The target is the ribonuclease P protein component from Bacteroidota.

Target sequence: MRKHPSSRIDAFSFPMIQRVESFKKDERLCGVRAVSELFREGRTLNVGSLRVIYRIMPAGNDLKPARVLVSVPKRHFKRAVDRNLVRRRIREAWRRNREPFLVILKERDKRADIALIWTDNMIRPYDITEKTVIKVITRLSGLKY

Starting minibinder sequence: QDFLARLFGLTEEQSKKAEKLYKIFEEAYEESKKKGKPEDPEYRRDMLDVHEEVIERALFYND

Folding the sequences together gives this model.
Amino acid sequence: MRKHPSSRIDAFSFPMIQRVESFKKDERLCGVRAVSELFREGRTLNVGSLRVIYRIMPAGNDLKPARVLVSVPKRHFKRAVDRNLVRRRIREAWRRNREPFLVILKERDKRADIALIWTDNMIRPYDITEKTVIKVITRLSGLKY
Amino acid sequence: QDFLARLFGLTEEQSKKAEKLYKIFEEAYEESKKKGKPEDPEYRRDMLDVHEEVIERALFYND
């Protein structure tokens, strides 16, 4: 069973658990199986301080065009308050700017699973974070599928 | 008290759920190795980081 990936239990920070989700439930990518499939089948983009893992799939009945997970790793920020701040900024920037990409997905009868992973050790101002997210959206919108 | 519960880790139910979820992750990791996904130098680290967050949410937020 446990092949001990890097002290699995040691890597968890249970006292740091909290979080307010800014996405609707059906717009969030969650669940170990869905995330594992994204990593297995997905492709990668790097844009500034964001690493993007994405998978484009055929649309489905009653499915939202995009499901998004925002990850801010503990190895970059030890304090939960810092990680939550960065997550909130990324989620807000995505929510405010995603519509052109969602339109393209709908037009092509597609849906996407996406992980946005923060790769920096620094908290960036919102406007810098938003510019990065807009570039990600532009890159995703230009994909061929 | 909450502090002592956290110091001793997961409840029995949470431990069973964690083991199941970790097994799912471990299987996916082995499949990714067969597909050559580790050519990305940060792939393993991303996979570990993200799955830790996902498992944590599933255990404490019923995701």

Every binding outcome here is a prediction drawn from computed structures of the complex, and nothing is measured.

What happens with valine in place of the binder's Met47, a second-helix residue that rests against the target's Phe39? The mutation is predicted to be harmless, with no clear gain, and the starting design stays. The binder shifts, but valine still reaches Phe39, so a smaller hydrophobic side chain seems sufficient.

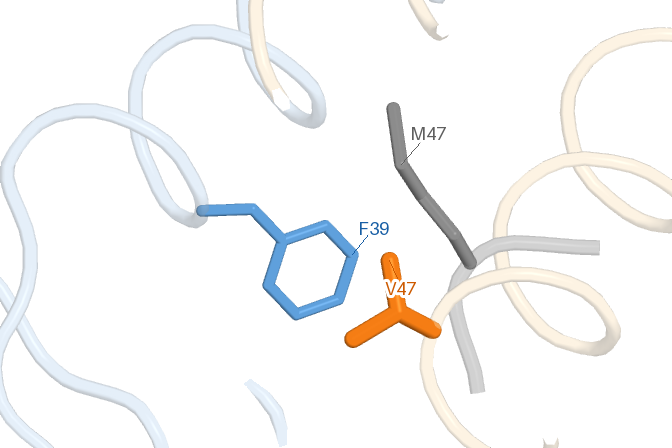
Valine in place of Met47 beside the target's Phe39, with the old side chain in gray, the new one in orange and target residues in blue. Throughout, dashed lines are the polar contacts of just the one model drawn; only those that persist from model to model count as bonds in the text.

How does the binder fare with valine in place of Glu56 and leucine in place of Tyr61? Both lie late in the second helix, where Glu56 forms a salt bridge with the target's Lys74 and Tyr61 grazes its Ile17. This design outperforms the start in silico and becomes the best design so far. Val56 packs against the target's Ile9 and Phe14, and Leu61 against Phe14 and Gln18. The binder's early loop also engages Ile9, partly through backbone hydrogen bonding. Covering this hydrophobic patch probably outweighs the lost salt bridge, though neither mutation can be credited alone.

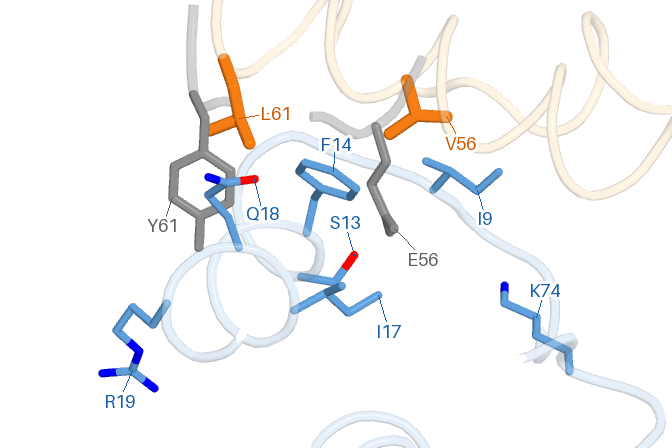
Valine in place of Glu56 and leucine in place of Tyr61, with target residues including Ile9, Phe14, Ile17, Gln18 and Lys74.

What about aspartate in place of Ile24 and histidine in place of Phe60? Ile24, in the first helix, leans on the target's Val32 and Arg33, while Phe60, in the second, covers its Asp10, Ala11 and Phe14. The pair is predicted to impair binding severely. Asp24 only brushes its neighbors, His60 finds no lasting partner, and the early loop loses contacts. Putting polar groups where hydrophobic ones were packed is a plausible cause, but the two effects cannot be separated.

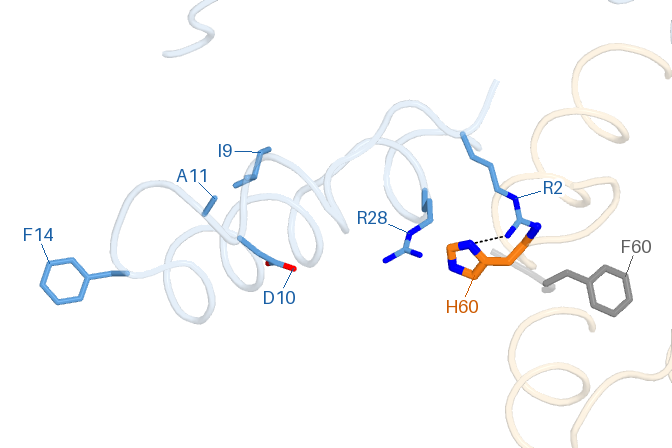
Histidine in place of Phe60, with target residues including Asp10, Ala11 and Phe14.

And leucine in place of Phe60 alone, at that same site against the target's Asp10, Ala11 and Phe14? The design underperforms in silico and is set aside. Leucine keeps only Ala11, and the binder's Arg6, Leu7 and Phe8 lose their hold on the target's Ile9. That loosening of the loop may matter more than the missing ring itself.

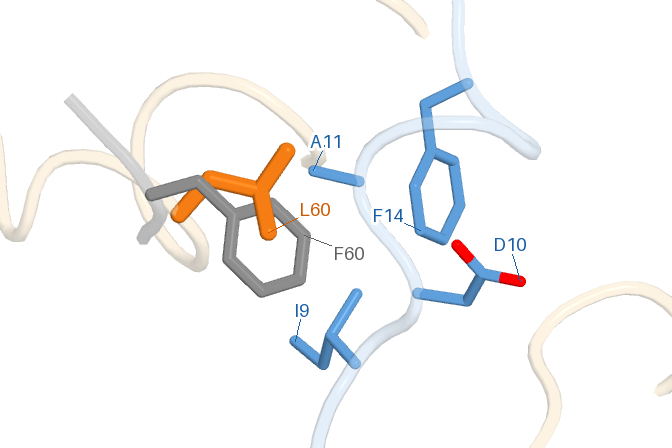
Leucine in place of Phe60, near the target's Ile9, Asp10, Ala11 and Phe14.

What follows from phenylalanine in place of Pro38, which sits in the loop between the binder's helices without steadily touching the target? The mutation is predicted to be helpful and is carried forward. Phe38 has no steady target contact either. Elsewhere, the binder's Glu31 settles against the target's Arg40, while contacts with the target's Arg87 and Val32 are lost. These changes do not explain the gain, which might come from altered loop geometry.

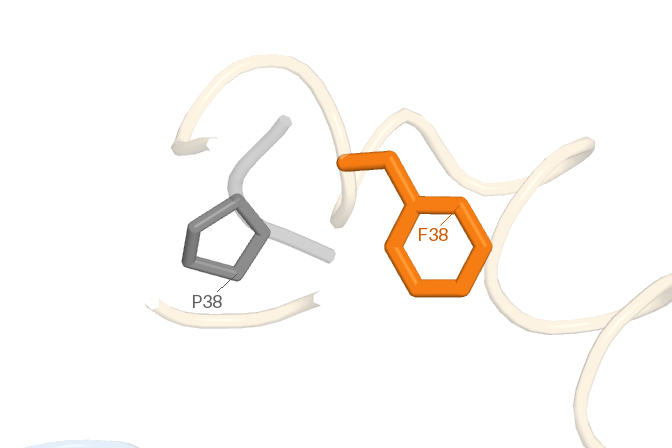
Phenylalanine in place of Pro38, with the old binder laid onto the new pose and no target residue close enough to draw.

What do serine in place of Ala28 and glutamate in place of Lys35 do to the first helix's interface? Ala28 touches the target's Ser36, and Lys35 bonds to the backbone of its Arg40 and pairs with its Glu41. Together they are predicted to be harmless, and the best design so far is unchanged. Ser28 makes only faint contact, while Glu35 forms a salt bridge with Arg40. With both charges available on the target here, one ion pair can apparently replace another.

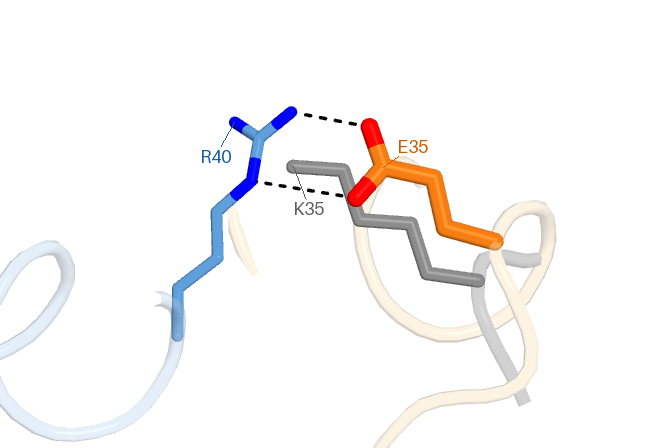
Glutamate in place of Lys35 beside the target's Arg40, with the old binder laid onto the new pose.

Can the second helix take aspartate in place of Glu42 and proline in place of Glu52? Glu42 pairs with the target's Arg75, and Glu52 lies against its Ile9. This design underperforms badly in silico. Asp42 merely grazes the target's Arg51, Pro52 has no stable contact, and the binder shifts, losing contacts with the target's Leu69, Ser71 and Phe14. Proline lacks the backbone hydrogen a helix needs, so distortion is likely, although the loss of either glutamate's contact could also count.

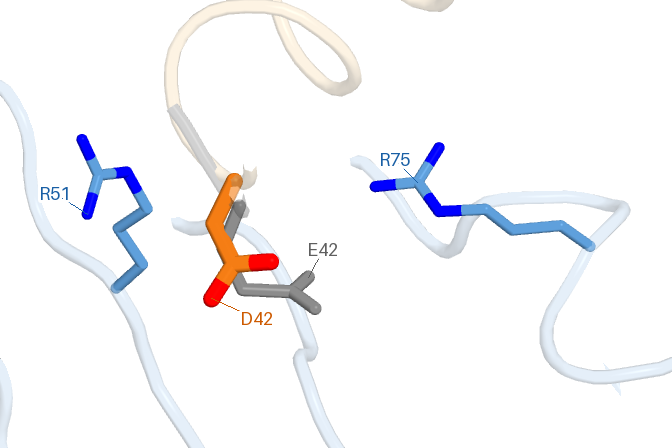
Aspartate in place of Glu42, with the target's Arg51 and Arg75.

Does anything change with asparagine in place of Arg6, an early-loop residue that now only skims the target's Ser7 and Ile9? The predicted effect is neutral, and arginine stays. Asn6 lightly touches the target's His4 instead, which suggests that this side chain contributes little.

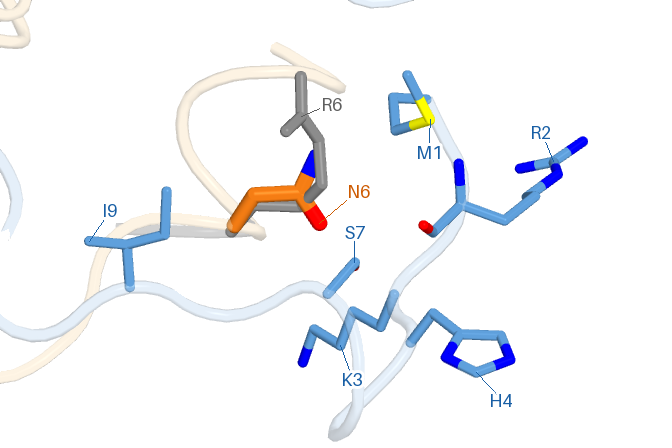
Asparagine in place of Arg6, with target residues including His4, Ser7 and Ile9.

What results from tyrosine in place of Lys37 and serine in place of Leu61? From the connecting loop, Lys37 hydrogen-bonds to the target's backbone at Phe39, Arg40 and Gly42, while Leu61 sits against its Phe14 and Gln18. The combination is predicted to be harmful. The binder moves, Tyr37 loses those hydrogen bonds, and Ser61 has no regular partner. Tyrosine probably cannot mimic lysine's flexible reach to backbone carbonyls, and serine offers little hydrophobic surface, so either could be responsible.

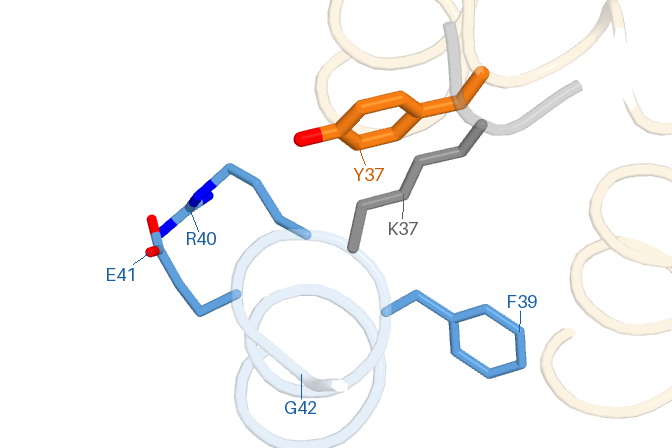
Tyrosine in place of Lys37, with the target's Phe39, Arg40, Glu41 and Gly42.

How about glutamate in place of the binder's Met47, next to the target's Phe39? This single mutation is predicted to impair binding sharply. The model no longer places the binder with confidence, so new contacts cannot be read. Since valine is tolerated here, the likely problem is forcing a charge against an aromatic ring, away from water.

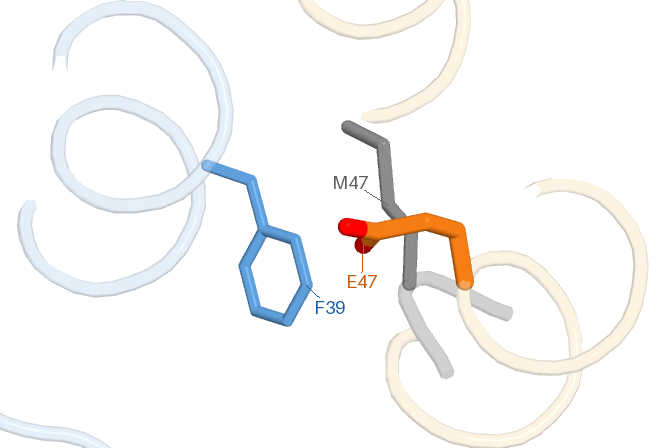
Glutamate in place of Met47 beside the target's Phe39, with the variant laid onto the earlier design's pose.

What is the effect of alanine in place of Leu7 and leucine in place of Glu52? From the early loop and second helix respectively, both old residues press on the target's Ile9. The design is predicted to be much weaker at binding, and is dropped. Neither replacement holds Ile9, and the binder's packing on the target's Phe14, Val35 and Phe39 is also reduced. Alanine may be too short, and leucine's hydrophobic character does not guarantee a fit, though the blame cannot be divided.

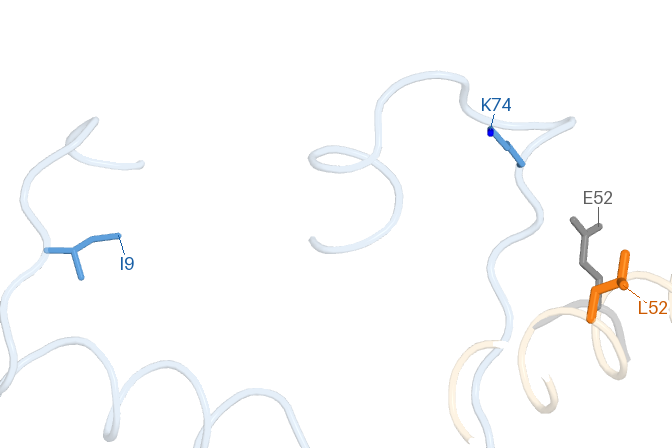
Leucine in place of Glu52, with the target's Ile9 and Lys74.

Where do methionine in place of Ile55 and alanine in place of Phe60 leave the second helix? Ile55 now scarcely reaches the target's Val32, and Phe60 rests on its Ala11 and Phe14. The design roughly matches the best design so far in silico and is not adopted. Met55 packs against Val32, while Ala60 and the neighboring Leu61 lose contact with the target. Methionine's reach may offset those losses, or position 60 may need no ring as long as the early loop stays in place.

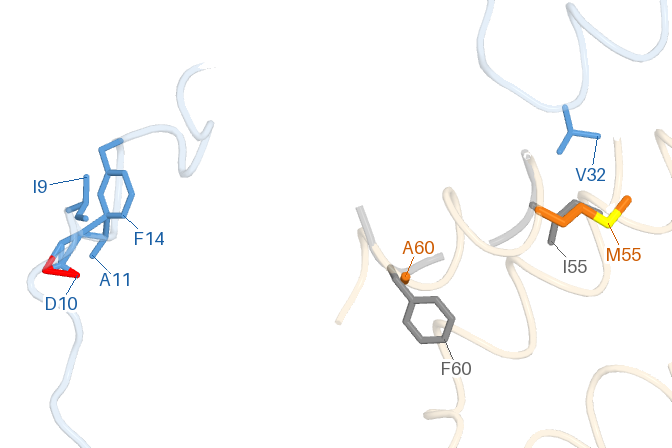
Alanine in place of Phe60 and methionine in place of Ile55, with target residues including Ala11, Phe14 and Val32.

What comes of leucine in place of Lys37 and alanine in place of Tyr43? Lys37 bonds to the target's backbone at Phe39, Arg40 and Gly42. Tyr43, early in the second helix, also bonds to the Phe39 backbone and packs against the target's Phe39 and Ile53. The pair is predicted to be very harmful. Leu37 makes only glancing contact, and Ala43 touches the target's Arg51 instead. Neither new side chain can donate a hydrogen bond, which probably leaves this stretch of target backbone poorly held.

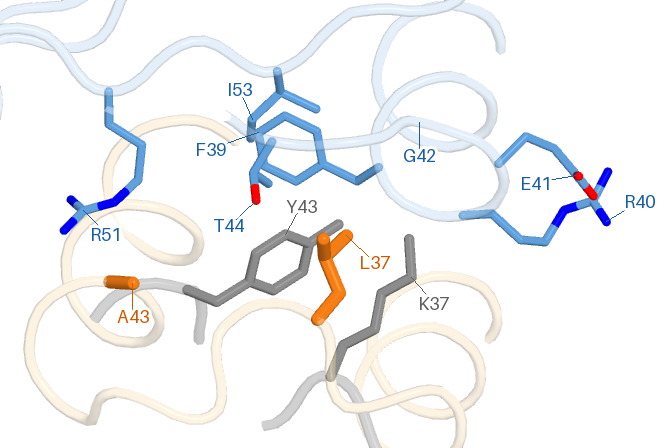
Leucine in place of Lys37 and alanine in place of Tyr43, with target residues including Phe39, Gly42, Arg51 and Ile53.

How do tyrosine in place of Phe8 and proline in place of Lys35 perform? Phe8, in the early loop, bonds backbone to backbone with the target's Ile9, and Lys35, in the first helix, engages its Arg40 and Glu41. They are predicted to impair binding. Neither new residue keeps a steady contact, and the binder's packing on the target's Ser36 and Gly31 is lost. Proline offers no charge and may disturb the helix, while the lost bond to Ile9 could add to the cost.

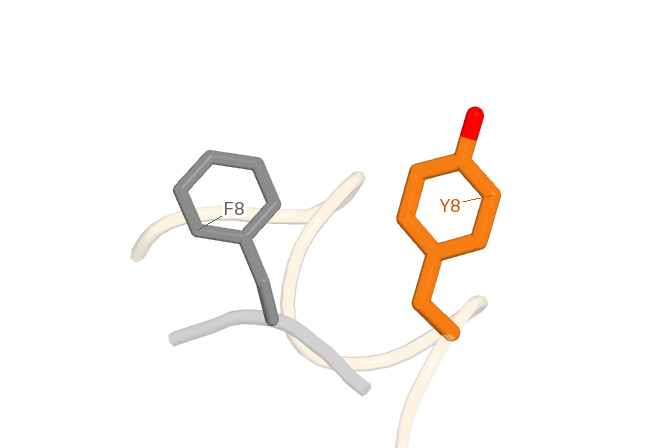
Tyrosine in place of Phe8, with the old binder laid onto the new pose and no target residue close enough to draw.

And threonine in place of Phe8 by itself, where the binder's backbone pairs with the target's Ile9? This mutation is predicted to be harmless but no advance, so Phe8 remains. Thr8 keeps that backbone bond and adds one to the target's Ala11. The position seems to depend more on backbone placement than on an aromatic side chain.

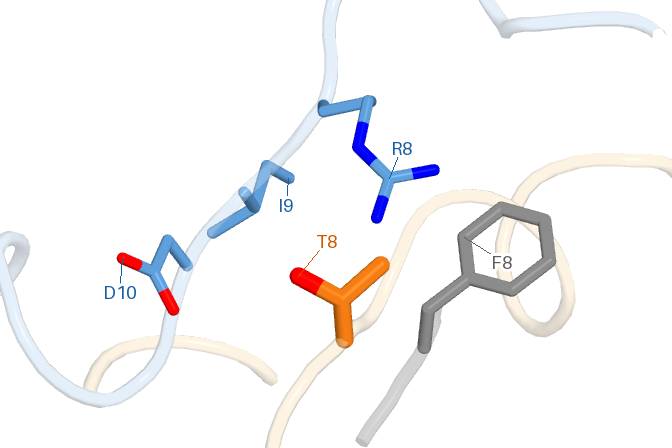
Threonine in place of Phe8, with the target's Arg8, Ile9 and Asp10.

What happens with threonine in place of Val54, a second-helix residue nestled against the target's Gly31, Val32 and Val35? It is predicted to improve binding, and this becomes the best design so far. Thr54 has nearly valine's shape and keeps the same neighbors, with no new hydrogen bond to the target evident. Elsewhere, a close approach between the binder's Arg45 and the target's Arg75 eases. Less repulsion may help, but the contacts offer no firm explanation.

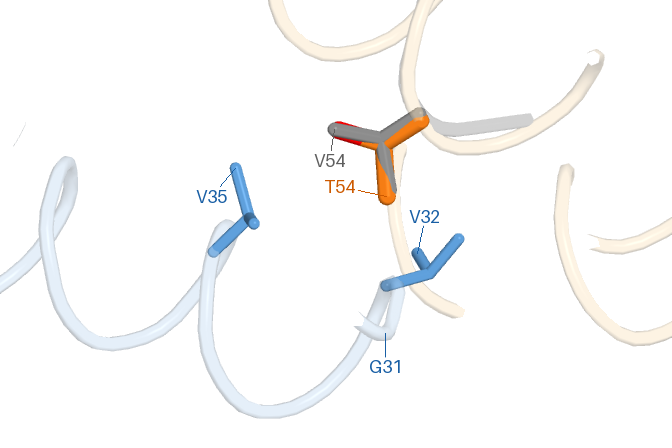
Threonine in place of Val54, with the target's Gly31, Val32 and Val35.

What about glutamine in place of Leu21 and leucine in place of Asp40? Leu21, in the first helix, lies against the target's Val32, and Asp40, in the connecting loop, just reaches its Arg51. The design underperforms by a wide margin in silico, and no reliable bound arrangement emerges. A polar amide may suit Val32 poorly, and removing the aspartate could upset the loop, but neither idea is tested alone.

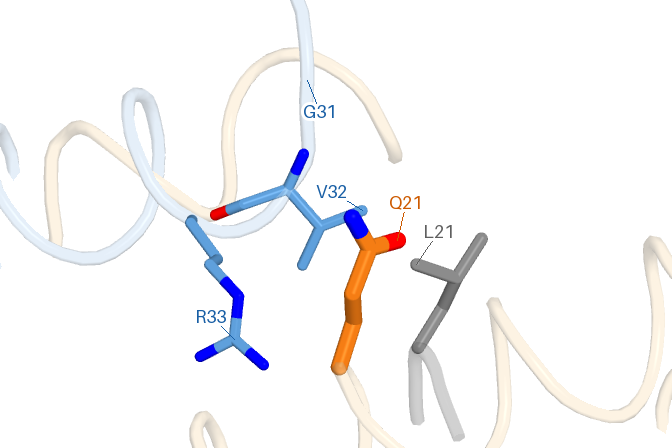
Glutamine in place of Leu21, near the target's Gly31, Val32 and Arg33, with the variant laid onto the earlier design's pose.

The best design overall carries phenylalanine in place of Pro38, threonine in place of Val54, valine in place of Glu56 and leucine in place of Tyr61. It far outperforms the start in silico, and its interface is modeled with confidence.

Final sequence: QDFLARLFGLTEEQSKKAEKLYKIFEEAYEESKKKGKFEDPEYRRDMLDVHEETIVRALFLND

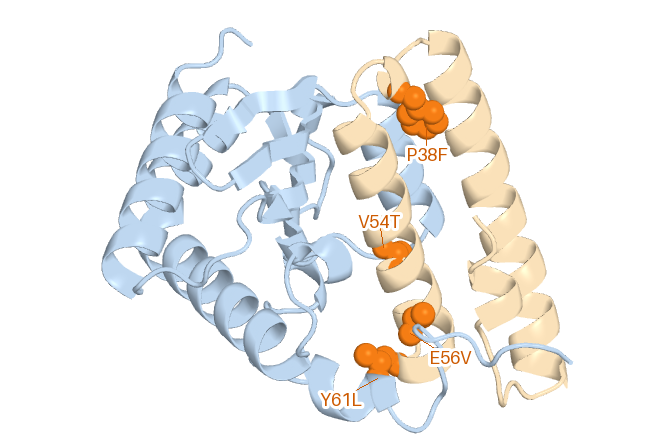
The whole final complex, with the target in pale blue, the binder in pale orange and side chains that differ from the start as orange spheres.

The predictions favor a binder that covers two hydrophobic regions of this target. On the helix bearing the target's Val32, Val35 and Phe39, that means nonpolar side chains at binder positions 21, 24, 47 and 50, with His51 hydrogen-bonding to the target's Ser36 and a compact threonine at 54. Around the target's Ile9 and Phe14, it means aliphatic residues at binder positions 7, 56 and 61, and an early loop whose backbone pairs with Ile9. Position 60 is less clear, since leucine alone is predicted to be harmful while alanine is tolerated alongside Met55.

Around these regions, the models favor hydrogen-bond donors at binder positions 37 and 43 for the target's backbone from Phe39 to Gly42, and phenylalanine over proline at 38. The binder's acidic residues at 42, 46, 49 and 53 meet the target's Arg51, Arg75 and Arg87, though none is tested alone. Binder positions 6 and 8 have some latitude, and 35 appears to accept either charge.

The clearest thing to avoid is a negative charge against the target's Phe39. On the weaker evidence of paired mutations, the predictions also disfavor polar residues at binder positions 21 and 24, prolines in the helices, replacing Glu52, and stripping away the hydrogen bonds to the target's backbone.